# A nanobody against a Knr4/Smi1-like protein

Our target is the Knr4/Smi1-like domain-containing protein from Actinotalea ferrariae.

Target sequence: MRDPNLTGLLAELEDQLRRQGAPIVDHLVSGSSDEQIDAVIAPLGIALPEELRVWWRWQDGLADPEVEGGLPGGWEPMSIAHAVARHAEEPHREDGTVGDLYWRDEWLPFAIWGNDVLFVDCGRTDAEGAAAPVRCRRWFGWEGSEADRAQSLAEVVRIWVTALGEGYCVWDPAADLWELRDPGALSALGGLWLF

Starting nanobody: QVQLAESGGGLVQPGGSLRLSCSASGGVVPILTVGWYRQAPGKQRELVASIALNKSGKTNYADSVKGRFTISRDNVEKRVYLEMNNLKPEDTAVYYCNAKNALGQYWGQGTQVTVSS

Every structure and outcome here is a computer prediction, untested by experiment.

## CDR1 and its neighbouring loops

We begin with Gly27Lys/Leu32Thr/Leu53Tyr, numbering sequentially along each chain. In the binder's CDR1, Gly27 hydrogen-bonds backbone to backbone with target Gly141, and Leu32 rests on target Trp113. Leu53, in CDR2, touches target Trp113 and Phe140.

Computed binding goes down sharply, and the start remains the running best. No reliable pose emerges, so we have no contacts to explain why.

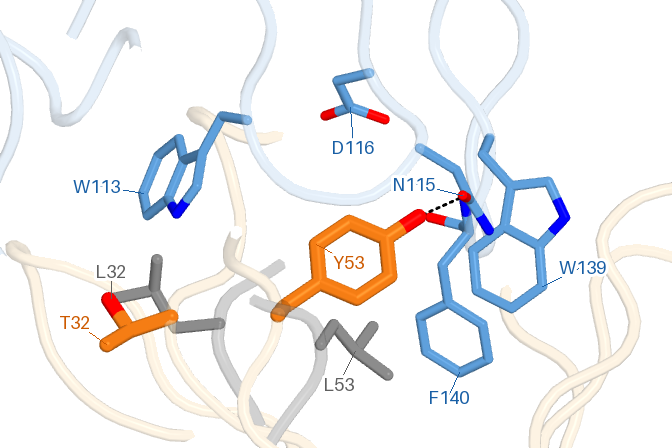
Leu53Tyr and Leu32Thr near target Trp113 and Phe140, with old side chains gray, new ones orange and target residues blue. Throughout, dashed lines are the polar contacts of just the one model drawn; the text counts only contacts that most of the models share.

Next comes Val28Ser/Val29His/Pro30Arg, all in CDR1. Val28 grazes target Trp142, Leu192 and Trp193; Val29 meets target Leu192 and Phe195; Pro30 lies against target Trp113 and Arg138.

Predicted binding is far stronger, and we carry all three forward. Ser28 makes backbone hydrogen bonds to target Arg138 and Glu143, while His29 keeps target Leu192. Arg30 lies against the target's Trp75, Trp113 and Phe195 and bonds to its backbone at Gly73, Leu194 and Phe195. Arginine plausibly suits this site because its flat tip can both rest on rings and donate hydrogen bonds, though its contribution isn't isolated.

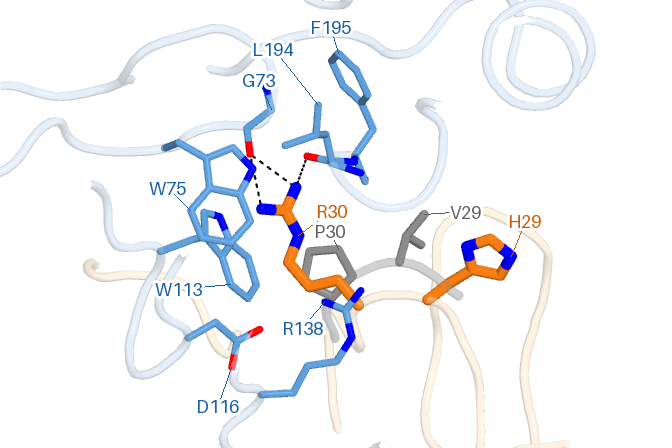
Pro30Arg and Val29His with target Gly73, Trp75, Trp113 and Phe195.

Now take Leu32Gln/Ala102Tyr. Leu32 sits on target Trp113, and Ala102, in CDR3, scarcely reaches target Leu180, Leu192 and Phe195.

The pair is predicted to be advantageous and joins the running best. Gln32 stays on the tryptophan, while Tyr102 settles against target Leu180 and Phe195, perhaps covering hydrophobic surface that alanine leaves open.

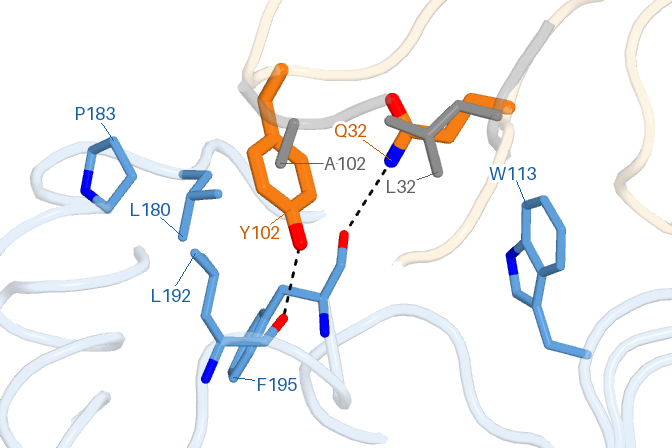
Ala102Tyr and Leu32Gln with target Trp113, Leu180 and Phe195.

What about Gly26Pro/Ile31Leu/Leu103Arg? The backbone of Gly26 bonds to target Glu143, Ile31 touches target Phe140, and Leu103 touches target Leu192.

This candidate is far less likely to bind, by the model, and has no dependable pose. Proline might strain the loop, or arginine might suit a hydrophobic partner poorly; we cannot tell.

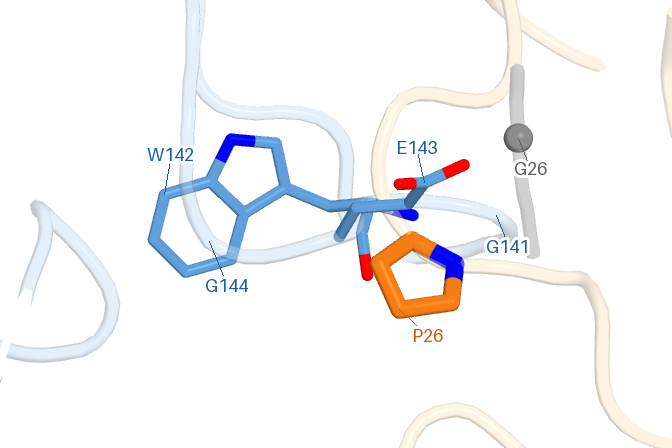
Gly26Pro, laid onto the earlier design's pose, near target Gly141 and Glu143.

Arg30Phe/Ile31Lys/Leu53Asp changes the arginine among the target's rings, the isoleucine on target Phe140, and the leucine now spanning target Trp113, Trp139 and Phe140.

These replacements are predicted to be severely damaging, and the binder cannot be placed with confidence. Putting two charges against aromatic surface, away from water, is one likely cost.

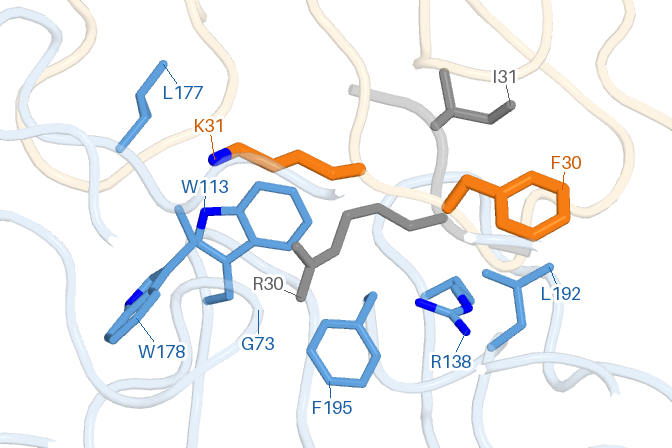
Arg30Phe and Ile31Lys with target Trp113, Arg138 and Phe195.

## CDR3 and the target's C-terminal patch

Consider Ile31Val/Lys55Gly/Tyr102Arg. Ile31 contacts target Phe140, and Tyr102 covers target Leu180 and Phe195. Lys55, in CDR2, forms a salt bridge with target Glu76 and bonds to the target backbone at Pro65 and Val67.

Predicted binding is weaker. Val31 keeps its partner, but Gly55 merely brushes target Gly114, and Arg102 trades target Phe195 for Pro183. Losing the lysine's polar links probably contributes.

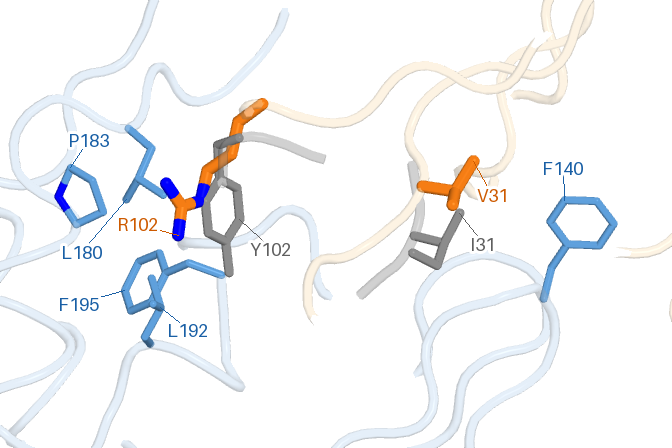
Tyr102Arg and Ile31Val with target Phe140, Leu180 and Pro183.

Then we have Gly26Asp/Asn54Asp/Tyr102His. Beforehand, Gly26 bonds to target Glu143, Asn54 in CDR2 leans on target Trp113, and Tyr102 lies on target Leu180 and Phe195.

Computed binding goes up, making this the running best. His102 keeps both partners and adds a hydrogen bond to the backbone of target Phe195. Asp54 stays on the tryptophan. Asp26 hardly touches the target, yet neighbouring Gly27 gains backbone bonds to target Arg138, Glu143 and Arg149. Either loop's new bonds could explain the gain.

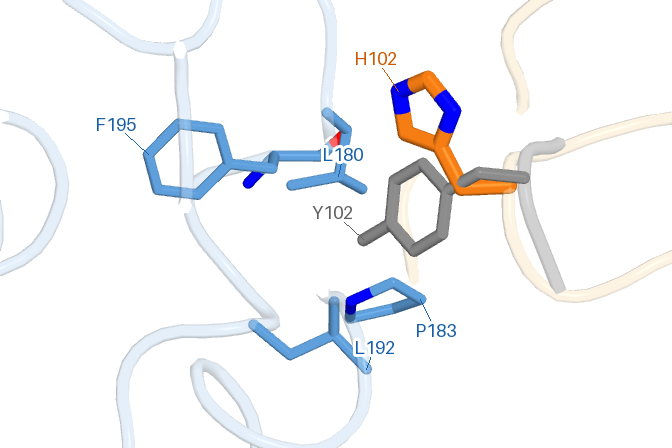
Tyr102His with target Leu180, Leu192 and Phe195.

Our next candidate is Gln32Leu/His102Val/Gln105Glu. Gln32 and His102 both bond to the backbone of target Phe195, while Gln105, in CDR3, has no lasting contact.

Predicted binding is about the same, so the running best stands. Both bonds disappear, but Leu32 touches target Trp113 and Val102 meets target Leu192 and Phe195. Glu105 remains free. Hydrophobic contact may make up for the lost bonds.

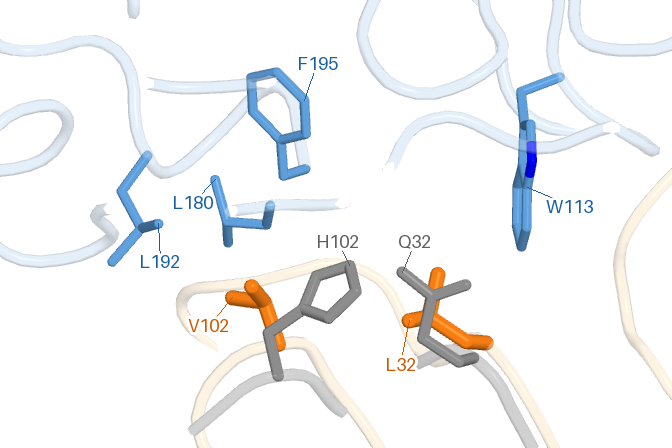
His102Val and Gln32Leu with target Trp113, Leu192 and Phe195.

Gln32Leu/Asp54Asn/His102Val replaces those same two hydrogen-bonding residues, along with the aspartate resting on target Trp113.

The set is predicted to be tolerated, with no gain to carry forward. Leu32 and Val102 find the same partners as before, and Asn54 keeps the tryptophan, a contact that apparently needs no charge.

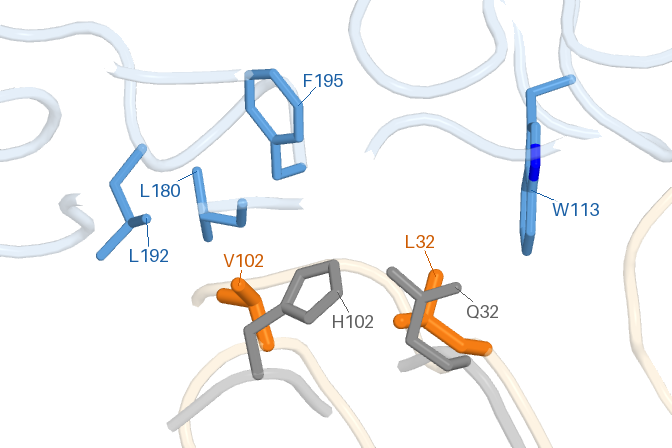
His102Val and Gln32Leu near target Trp113, Leu180 and Phe195.

With Ile31Thr/Leu103Asp, we change the binder's hydrophobic contacts with target Phe140 and Leu192, respectively.

By the model, this candidate is less likely to bind. Thr31 still reaches its partner, but Asp103 has no steady contact, and binder His102 stops packing against target Phe195. Polar side chains are presumably a poorer match for these oily surfaces.

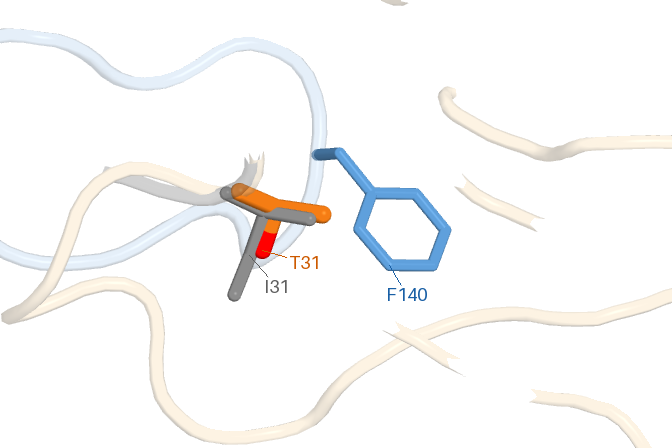
Ile31Thr beside target Phe140.

Now we see Gln32Leu/His102Val alone, again replacing the two side chains bonded to the backbone of target Phe195.

Computed binding holds about level, and the running best is unchanged. Leu32 rests on target Trp113, and Val102 on target Leu192 and Phe195. Comparing the three related candidates suggests that Gln105Glu and Asp54Asn each matter little in this background.

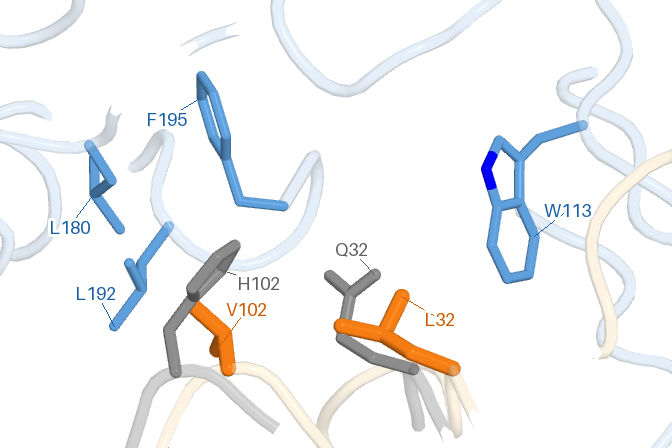
His102Val and Gln32Leu beside target Trp113, Leu192 and Phe195.

## The aromatic surface around target Trp113

Take Asp26Tyr/Leu53Trp/Leu103Gly. Asp26 skims target Gly141 and Glu143, Leu53 nestles against target Trp113, Trp139 and Phe140, and Leu103 meets target Leu192.

Predicted binding is much weaker, with no trustworthy pose to inspect. Tryptophan may be too bulky for the leucine's place, and glycine offers no side chain for packing.

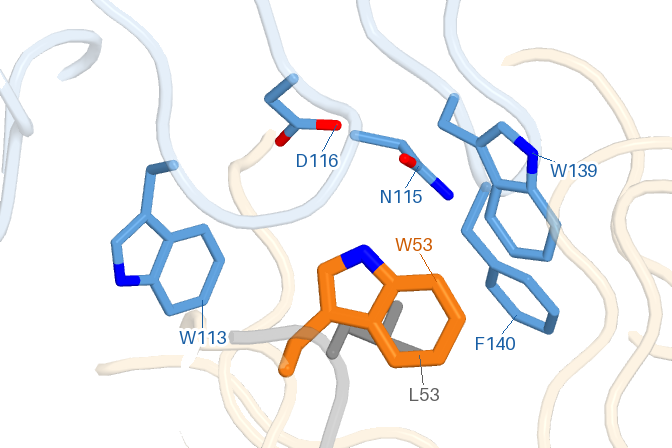
Leu53Trp with target Trp113, Trp139 and Phe140.

Arg30Lys/Leu53Met changes that same leucine, plus the arginine that lies among the target's rings and bonds to its backbone at Gly73 and Leu194.

Computed binding goes down. Both new residues keep those partners, although binder His102 loses its packing on target Phe195. The contacts don't clearly explain the drop, and either replacement could be responsible.

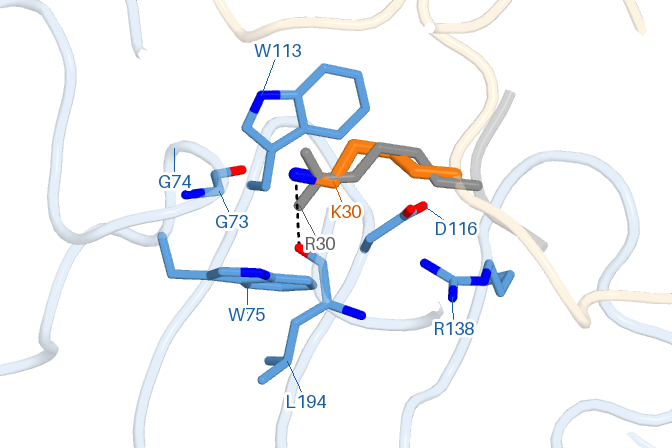
Arg30Lys with target Gly73, Trp75, Trp113 and Leu194.

In Arg30Asn/Leu103Ile, that arginine changes alongside the leucine on target Leu192.

The pair is predicted to be heavily damaging. Ile103 retains its contact, whereas Asn30 bonds only to target Arg138, giving up the rings and the backbone. Asparagine is probably too short to reach them.

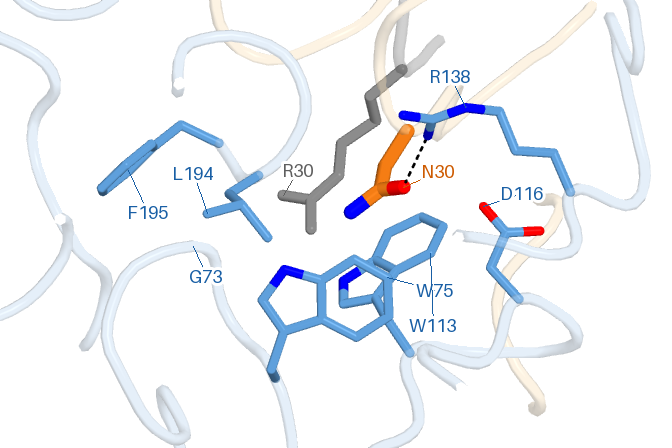
Arg30Asn with target Trp75, Trp113, Arg138 and Phe195.

Now consider Gly27Tyr/Arg30Phe/Leu53His. The backbone of Gly27 bonds to target Arg138, Gly141, Glu143 and Arg149, while Arg30 and Leu53 both press against target Trp113 and other aromatic residues.

Computed binding goes down steeply, and the pose shifts. Tyr27 only rests on target Gly141, and Phe30 touches target Trp113 and Asp116 without the arginine's bonds. His53 gains bonds to target Asn115 but leaves target Phe140. The new rings seem unable, together, to fit the earlier arrangement.

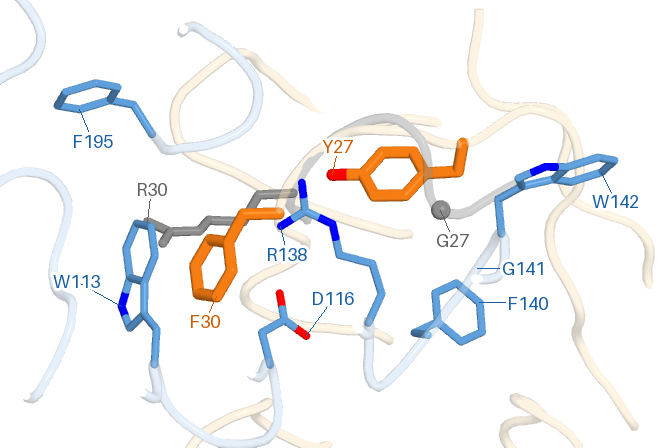
Arg30Phe and Gly27Tyr with target Trp113, Asp116 and Gly141.

## The interface as a whole

The overall best is the candidate that introduces Gly26Asp/Asn54Asp/Tyr102His. Relative to the start, it carries Gly26Asp/Val28Ser/Val29His/Pro30Arg/Leu32Gln/Asn54Asp/Ala102His, and its predicted binding is far stronger, with a confidently modelled interface.

Final sequence: QVQLAESGGGLVQPGGSLRLSCSASDGSHRIQTVGWYRQAPGKQRELVASIALDKSGKTNYADSVKGRFTISRDNVEKRVYLEMNNLKPEDTAVYYCNAKNHLGQYWGQGTQVTVSS

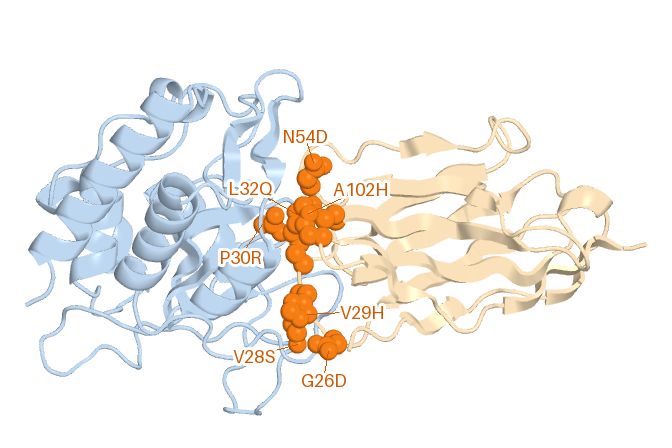
The final complex, target pale blue and binder pale orange, with side chains that differ from the start as orange spheres.

So what does this target want? The predictions favor a binder that covers its aromatic residues and hydrogen-bonds to its backbone. On the binder, that means arginine at 30, glycine at 27 for close backbone contact, and lysine at 55 facing target Glu76. They also favor aliphatic Ile31, Leu53 and Leu103, with framework residues such as Val80 helping to cover target Trp139 and Phe140.

There is more freedom at binder positions 32 and 102, where glutamine with histidine and leucine with valine fare alike. The predictions argue against shortening the binder's Arg30, enlarging Gly27, or putting charged, polar or bulky groups at the three aliphatic positions, though each warning rests on replacements made in combination.